The binder studied here, a nanobody, covers a largely helical surface of an ABM domain-containing protein from Erysipelotrichales. A loop between two helices lies within this patch, and strand residues border it. Every structure and binding effect described here is computed, and none has been measured.

Target sequence: MYIVLVKNKVNQSKKTEYMRDSQLFAEEMKEVAGCKDTYVLTSADYEDVIVNVEVWESKYVYEQYDGHVFLKYKEKLKSNFISNTIETYTL

Starting nanobody: QVQLQESGGGLVEAGGSLRLSCLGSGLITSFKFMGWFRQAPGKEREFVASINRAGTSTNYADSVKGRFTISRDNAKNTVYLQMSSLKPEDTAVYYCAGANPDGTEVWGQGTQVTVSS

Modelled complex:
Amino acid sequence: MYIVLVKNKVNQSKKTEYMRDSQLFAEEMKEVAGCKDTYVLTSADYEDVIVNVEVWESKYVYEQYDGHVFLKYKEKLKSNFISNTIETYTL
Amino acid sequence: QVQLQESGGGLVEAGGSLRLSCLGSGLITSFKFMGWFRQAPGKEREFVASINRAGTSTNYADSVKGRFTISRDNAKNTVYLQMSSLKPEDTAVYYCAGANPDGTEVWGQGTQVTVSS
Repeated sequence: MYIVLVKNKVNQSKKTEYMRDSQLFAEEMKEVAGCKDTYVLTSADYEDVIVNVEVWESKYVYEQYDGHVFLKYKEKLKSNFISNTIETYTL
Repeated sequence: QVQLQESGGGLVEAGGSLRLSCLGSGLITSFKFMGWFRQAPGKEREFVASINRAGTSTNYADSVKGRFTISRDNAKNTVYLQMSSLKPEDTAVYYCAGANPDGTEVWGQGTQVTVSS
């Protein structure tokens, strides 16, 4: 299992809209071949942080992904997005 | 920063073909994801096709499957969209885009495709 965490700092006034769009993104990502699961998390410690989690079969499968869902949602999310950090893990 | 420039648009009769090109000013392999989008007058920009860095995985909007083919030649630093069996509803400005999960996003200026009946 290969896990990708994207920690997004978002504009607090746009957080509800960002959450809605992130959940739609995550639901569509579950339909991507080799993406096993997705989560949209709110930080317990920081009100302006939303974390998108993607669980992939392997690093190789993640690296072969063509990005069609990501590209589709990027514009909807970018207006409420301040910055992010990306962390990857293995199980 | 890599810039993208589309070319190959124009006027074509229904049933015809066009090939769009997207040339990078720097290495397009710097993007994890690349794709084509289009925007018709009065409509939102919509996804057309995507391709991974290696060119080994592609995806298409349902409206273009079987008619359009995305490809890339990393040695020529170019992404292509081969359009066949064109329909009037394919009329739009076509955009090339590159993106990374870190928030990097680059769009070309667009190239007009007009399909006459």

Numbering runs sequentially along each chain, without an antibody scheme. Mutations are always in the binder, and each variant is built on and compared with the baseline, the best design so far.

Would p.Phe33Tyr + p.Thr58His be predicted to tighten or loosen the grip on the target?

Result: Tighten it, in the model, so both mutations enter the baseline. In CDR1, Tyr33 lies against target Tyr65, Asp66, Gly67, Phe70 and Leu71, just as phenylalanine does. In CDR2, position 58 only grazes target Asp66 with either side chain. These unchanged contacts neither explain the gain nor show which mutation supplies it.

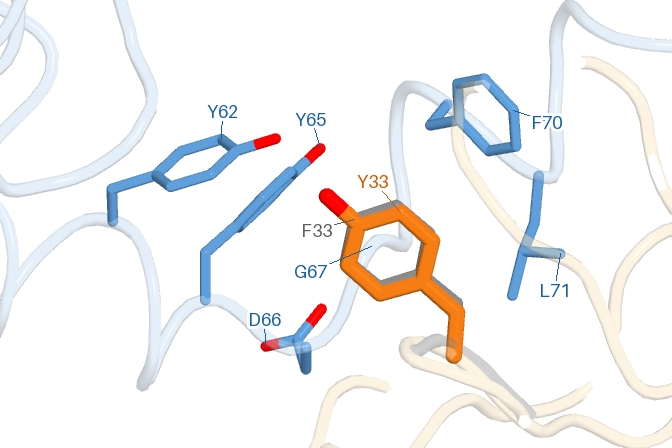
Close-up of p.Phe33Tyr near target Tyr65, Phe70 and Leu71, with the old side chain gray, the new one orange and target residues blue. The close-ups each come from a single predicted structure, whose polar contacts are dashed; some don't hold up in repeat predictions, and the text doesn't count them.

Is predicted binding preserved in the p.Ser50Arg variant?

Result: No, it is predicted to fall sharply. Ser50 in CDR2 hydrogen-bonds to target Asp66 and sits against target His68. Arginine could in principle pair with the aspartate, but the variant cannot be placed reliably on the target, probably because the side chain is too long for this space.

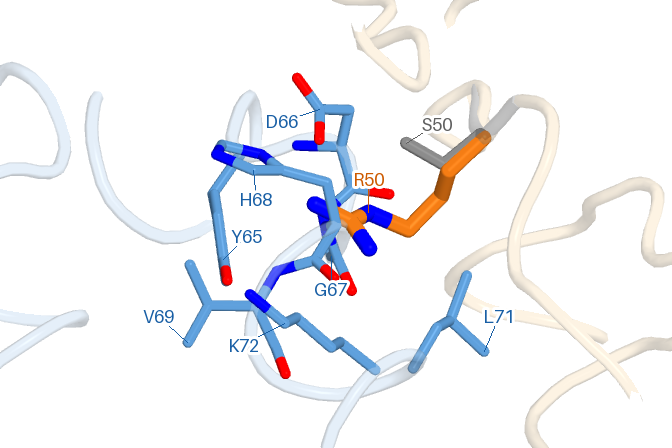
The p.Ser50Arg variant overlaid on the earlier pose, near target Asp66 and His68.

What do you predict p.Ser50Tyr + p.Asn59Glu does to complex formation?

Result: Complex formation is predicted to be strongly disfavoured, and no dependable pose emerges. In the baseline, both CDR2 residues touch target His68. Tyrosine may crowd that spot, and glutamate may be repelled by target Asp66, but their effects cannot be separated.

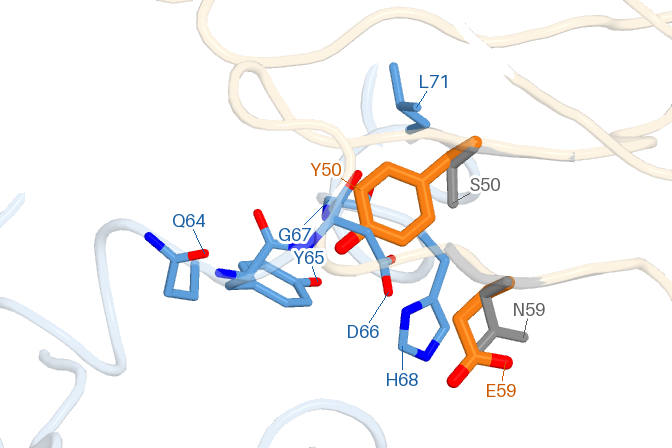
The p.Ser50Tyr + p.Asn59Glu variant overlaid on the earlier pose, near target Asp66, Gly67 and His68.

Could you tell me whether p.Asn59Gly is expected to improve or spoil binding?

Result: It is expected to improve it, and Gly59 is carried forward. Asn59 rests on target His68, whereas glycine only brushes His68 and Asp66. Binder Ser50 trades its hydrogen bond to the Asp66 side chain for bonds to the backbone of Asp66 and His68, and framework Phe47 reaches target Lys72. Removing the side chain may let this face settle more snugly.

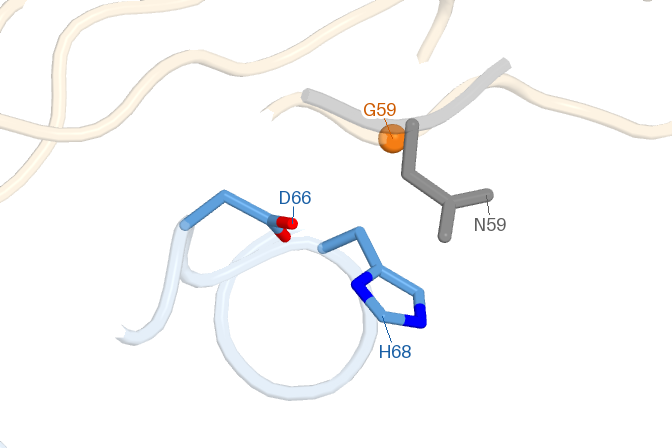
Close-up of p.Asn59Gly beside target Asp66 and His68.

Should p.Tyr33Ile + p.Gly59Gln + p.Thr104Asp be considered a predicted gain-of-binding variant?

Result: No, it shows a large predicted loss. The pose shifts: Ile33 meets target Asp66, His68 and Leu71, giving up the ring's contacts with Tyr65, Gly67 and Phe70, and binder Lys32 leaves target Tyr62. Gln59 leans on target His68, while CDR3 position 104 has no lasting contact before or after. Losing the ring and refilling position 59 are both plausible causes.

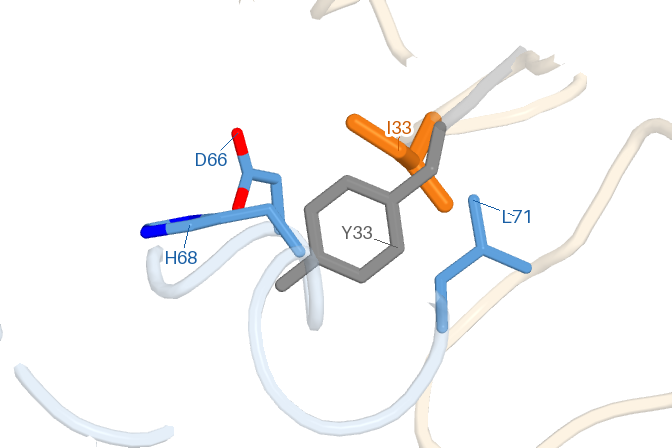
Close-up of p.Tyr33Ile near target Asp66, His68 and Leu71, with the old binder overlaid on the new pose.

In which direction does p.Asn52Thr + p.Ser57Asn + p.Gly59Leu push predicted binding?

Result: Steeply downward in the model, with no trustworthy pose. In the baseline's CDR2, Asn52 hydrogen-bonds to the side chain and backbone of target Gln64, and Ser57 to target Asp66. Such bonds depend on reach and angle, so even polar replacements may break them. Leucine also adds bulk at position 59.

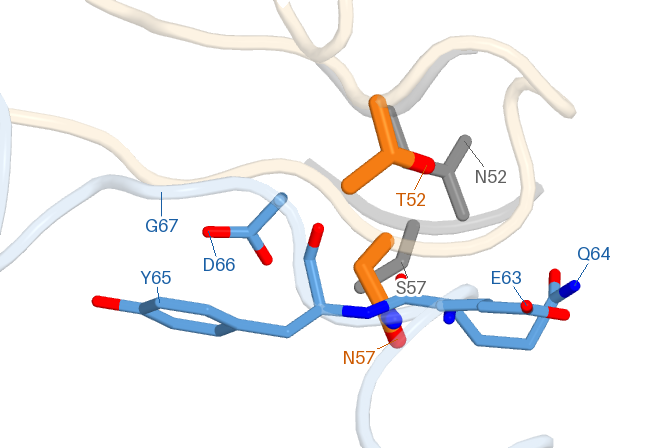
Positions of p.Asn52Thr and p.Ser57Asn near target Gln64 and Asp66, with the variant overlaid on the earlier pose.

Would p.Asn100Leu + p.Gly103Phe + p.Glu105Asp tighten or loosen the modelled grip?

Result: The modelled grip tightens, and all three CDR3 mutations join the baseline. Gly103 offers only a backbone hydrogen bond to target Lys74. Phe103 nestles among target Phe70, Lys74, Leu77, Lys78 and Phe81, and its backbone bonds to Lys78. Asp105 keeps glutamate's salt bridges to both lysines, while position 100 still only skims Phe70. Burying a ring among nonpolar groups is an attractive explanation, though no variant isolates it.

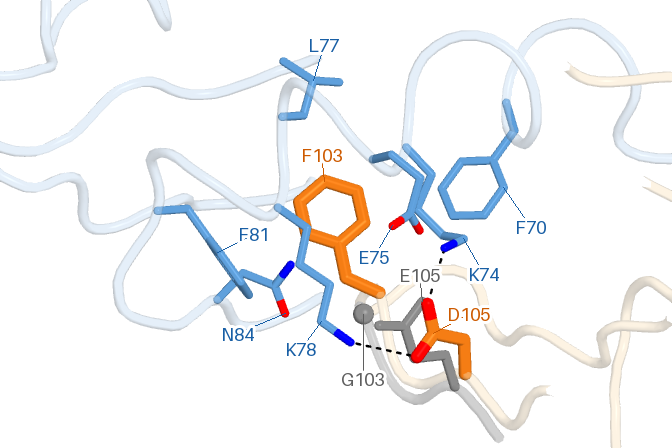
Close-up of p.Gly103Phe and p.Glu105Asp with target Phe70, Lys74, Leu77, Lys78 and Phe81.

Is predicted binding preserved in the p.Ala54Met variant?

Result: Yes, it is computed to be essentially preserved, and the baseline keeps alanine. Ala54 in CDR2 scarcely reaches target Gln64, and methionine finds no steady partner, suggesting that this position lies at the rim.

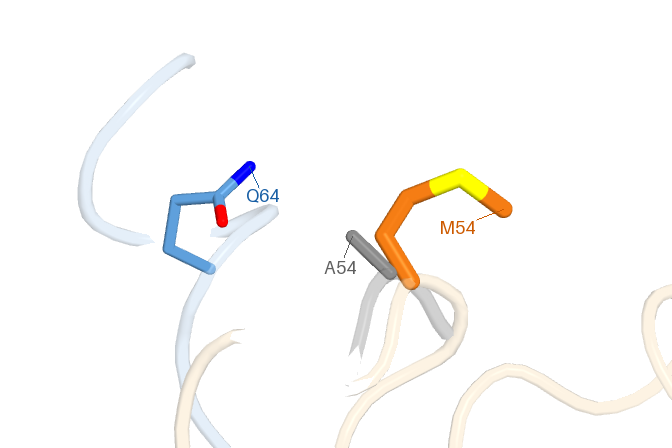
Close-up of p.Ala54Met near target Gln64.

What outcome do you predict for p.Asp105Gln on complex formation?

Result: Complex formation is predicted to be heavily disfavoured. Glutamine still touches target Lys74 but loses the salt bridges to Lys74 and Lys78. Removing the charge also ends an unfavourable pairing with target Glu75, yet attraction to the lysines appears to matter more.

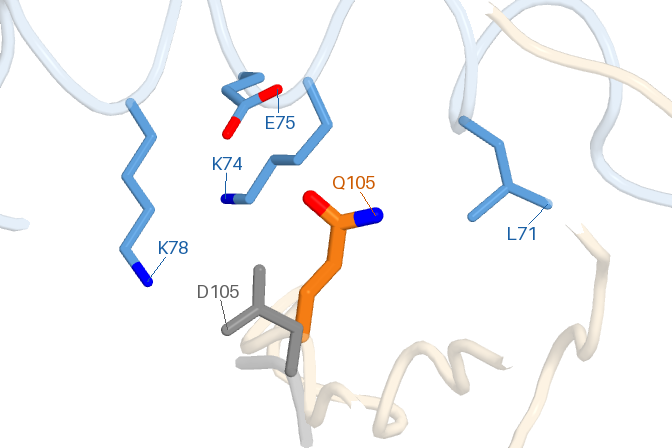
Close-up of p.Asp105Gln with target Lys74, Glu75 and Lys78.

Could you say whether p.Gly59Ile is expected to improve or spoil binding?

Result: It is expected to spoil it badly, and the pose becomes uncertain. Glycine sits lightly beside target Asp66 and His68, where a branched side chain probably lacks room. This agrees with the earlier results at position 59.

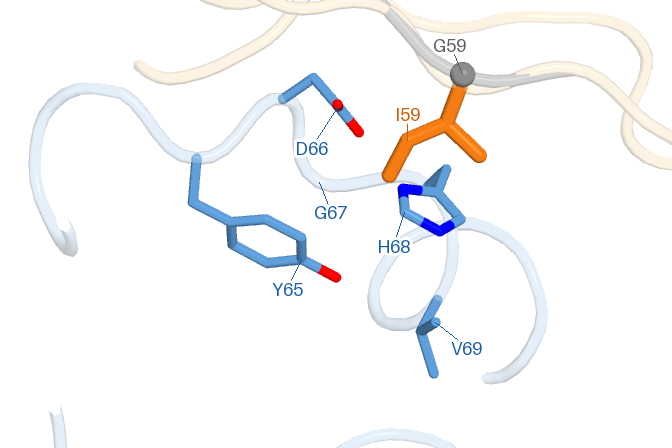
The p.Gly59Ile variant overlaid on the earlier pose, near target Asp66 and His68.

Should p.Ser57Phe + p.Asp102Gly + p.Asp105Asn count as a predicted gain-of-binding variant?

Result: No, the predicted loss is large, and no reliable pose is found. Phenylalanine cannot make Ser57's side-chain hydrogen bond to target Asp66, and asparagine lacks the charge for Asp105's salt bridges. Glycine may also loosen CDR3 where the Asp102 backbone bonds to target Asn84. Any of these could contribute.

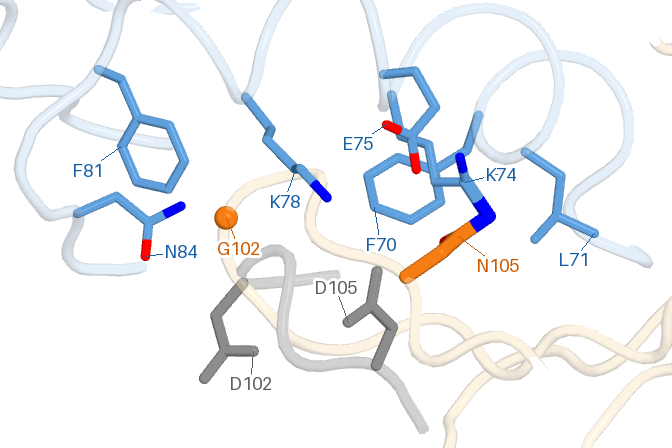
Close-up of p.Asp105Asn and p.Asp102Gly with target Lys74, Lys78 and Asn84.

Which way does p.Ala99Gln push predicted binding?

Result: Far downward, by computation. Ala99 in CDR3 lies against target Lys74, whereas glutamine meets target Phe70. Binder Lys32 loses its hydrogen bond to the target Tyr62 backbone, and framework Phe37 leaves target Leu71. The longer side chain seems to disturb the fit well beyond its own position.

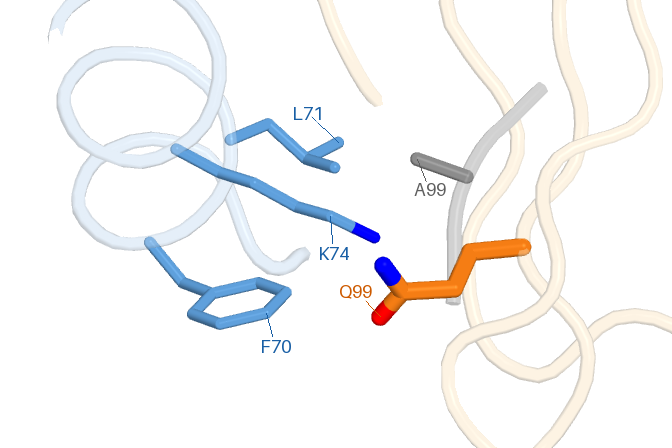
Close-up of p.Ala99Gln with target Phe70, Leu71 and Lys74.

Would p.Leu100Ile tighten or loosen the modelled grip?

Result: The modelled grip loosens greatly. Both isomers make only glancing contact with target Phe70, so the contacts do not explain this. Isoleucine branches closer to the backbone and might alter the shape of CDR3.

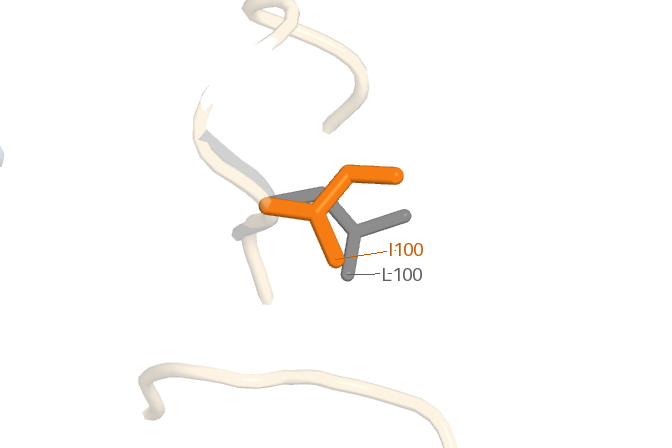
Close-up of p.Leu100Ile, with no target residue near enough to be drawn.

Is predicted binding preserved in the p.Asp105Pro variant?

Result: No, it is predicted to be much reduced. Proline touches target Lys74 and Lys78 but cannot form aspartate's salt bridges, and it constrains the backbone. As with glutamine, contact without charge seems insufficient.

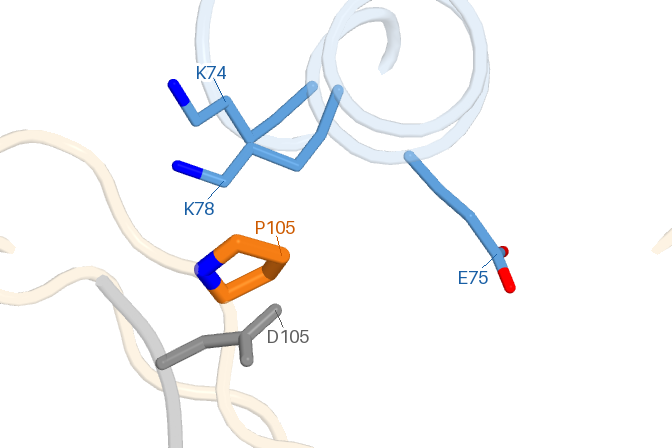
Close-up of p.Asp105Pro with target Lys74, Glu75 and Lys78.

What do you predict for complex formation with p.Tyr33Arg + p.Thr56Val?

Result: It is predicted to be strongly disfavoured, with no credible pose. Arginine puts a flexible, charged chain where the ring covers target Tyr65, Gly67, Phe70 and Leu71. Valine lacks the hydroxyl that Thr56 in CDR2 can offer target Gln64. Either change could be responsible.

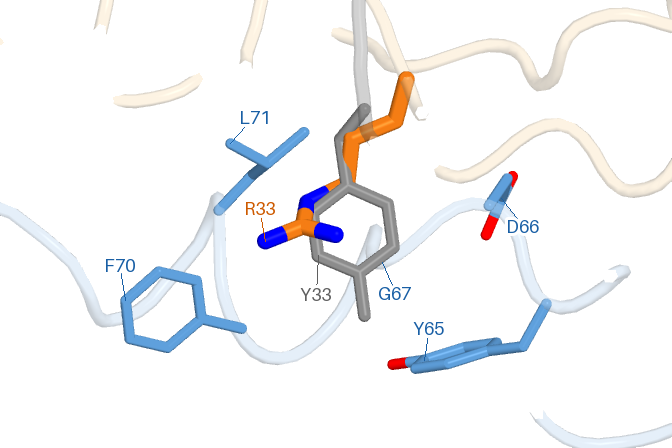
Close-up of p.Tyr33Arg near target Tyr65, Asp66, Phe70 and Leu71.

Could you tell me whether p.Asp102Leu + p.Phe103Trp + p.Asp105Asn is expected to improve or spoil binding?

Result: It is expected to spoil it severely. Leu102 touches target Thr85 and Ile86, but the backbone bond to Asn84 disappears. Trp103 loses phenylalanine's nonpolar contacts and makes only a backbone bond to target Lys74. Asn105 hydrogen-bonds to target Glu75 but forms no salt bridges, consistent with the other uncharged replacements there.

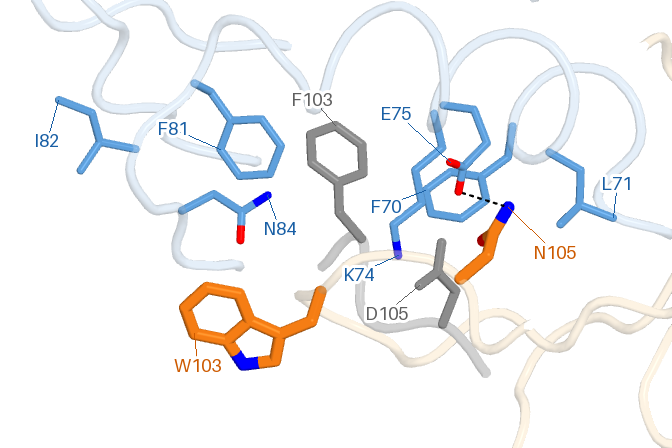
Close-up of p.Phe103Trp and p.Asp105Asn with target Phe70, Lys74, Glu75 and Phe81.

Should p.Lys32Trp + p.Phe103Trp be considered a predicted gain-of-binding variant?

Result: No, it is predicted to lose binding. Trp32 in CDR1 touches target Tyr62 and Glu63 but gives up lysine's hydrogen bond to the Tyr62 backbone. Trp103 here keeps phenylalanine's contacts, so the larger ring can apparently fit, although binder Ala99 parts from target Lys74. Neither mutation can be blamed alone.

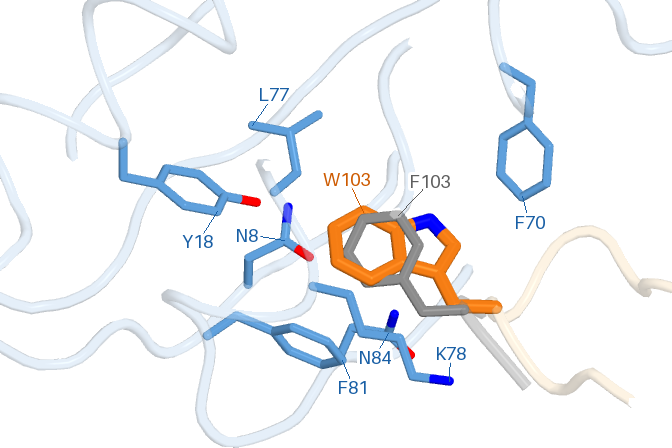
Close-up of p.Phe103Trp with target Phe70, Leu77, Lys78 and Phe81.

The best design overall carries p.Phe33Tyr + p.Thr58His + p.Asn59Gly + p.Asn100Leu + p.Gly103Phe + p.Glu105Asp. Its interface is modelled with confidence, and it is predicted to bind far better than the starting nanobody.

Final sequence: QVQLQESGGGLVEAGGSLRLSCLGSGLITSFKYMGWFRQAPGKEREFVASINRAGTSHGYADSVKGRFTISRDNAKNTVYLQMSSLKPEDTAVYYCAGALPDFTDVWGQGTQVTVSS

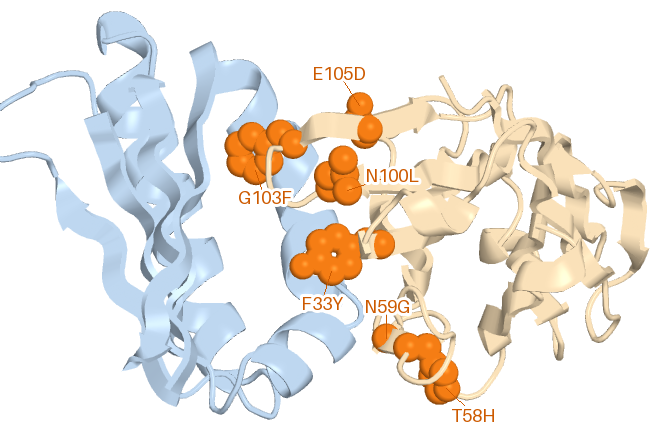
The whole final complex, with the target pale blue, the binder pale orange and side chains that differ from the start shown as orange spheres.

Against this target, the predictions favour an aromatic ring at binder position 33, spanning target Tyr65 to Leu71, and phenylalanine at 103 among target Phe70, Leu77 and Phe81. They favour a negative charge at 105, facing target Lys74 and Lys78. Around target Gln64, Asp66 and His68, they favour compact hydrogen-bonding residues (binder Ser50, Asn52, Thr56 and Ser57), with glycine at 59. The best model also keeps Lys32 and the Asp102 backbone bonded to target Tyr62 and Asn84, respectively, and framework Phe37, Phe47 and Trp107 against the target helix.

The clearest things to avoid, according to the predictions, are bulk at binder positions 50, 59 and 99, an uncharged residue at 105, and isoleucine in place of Leu100.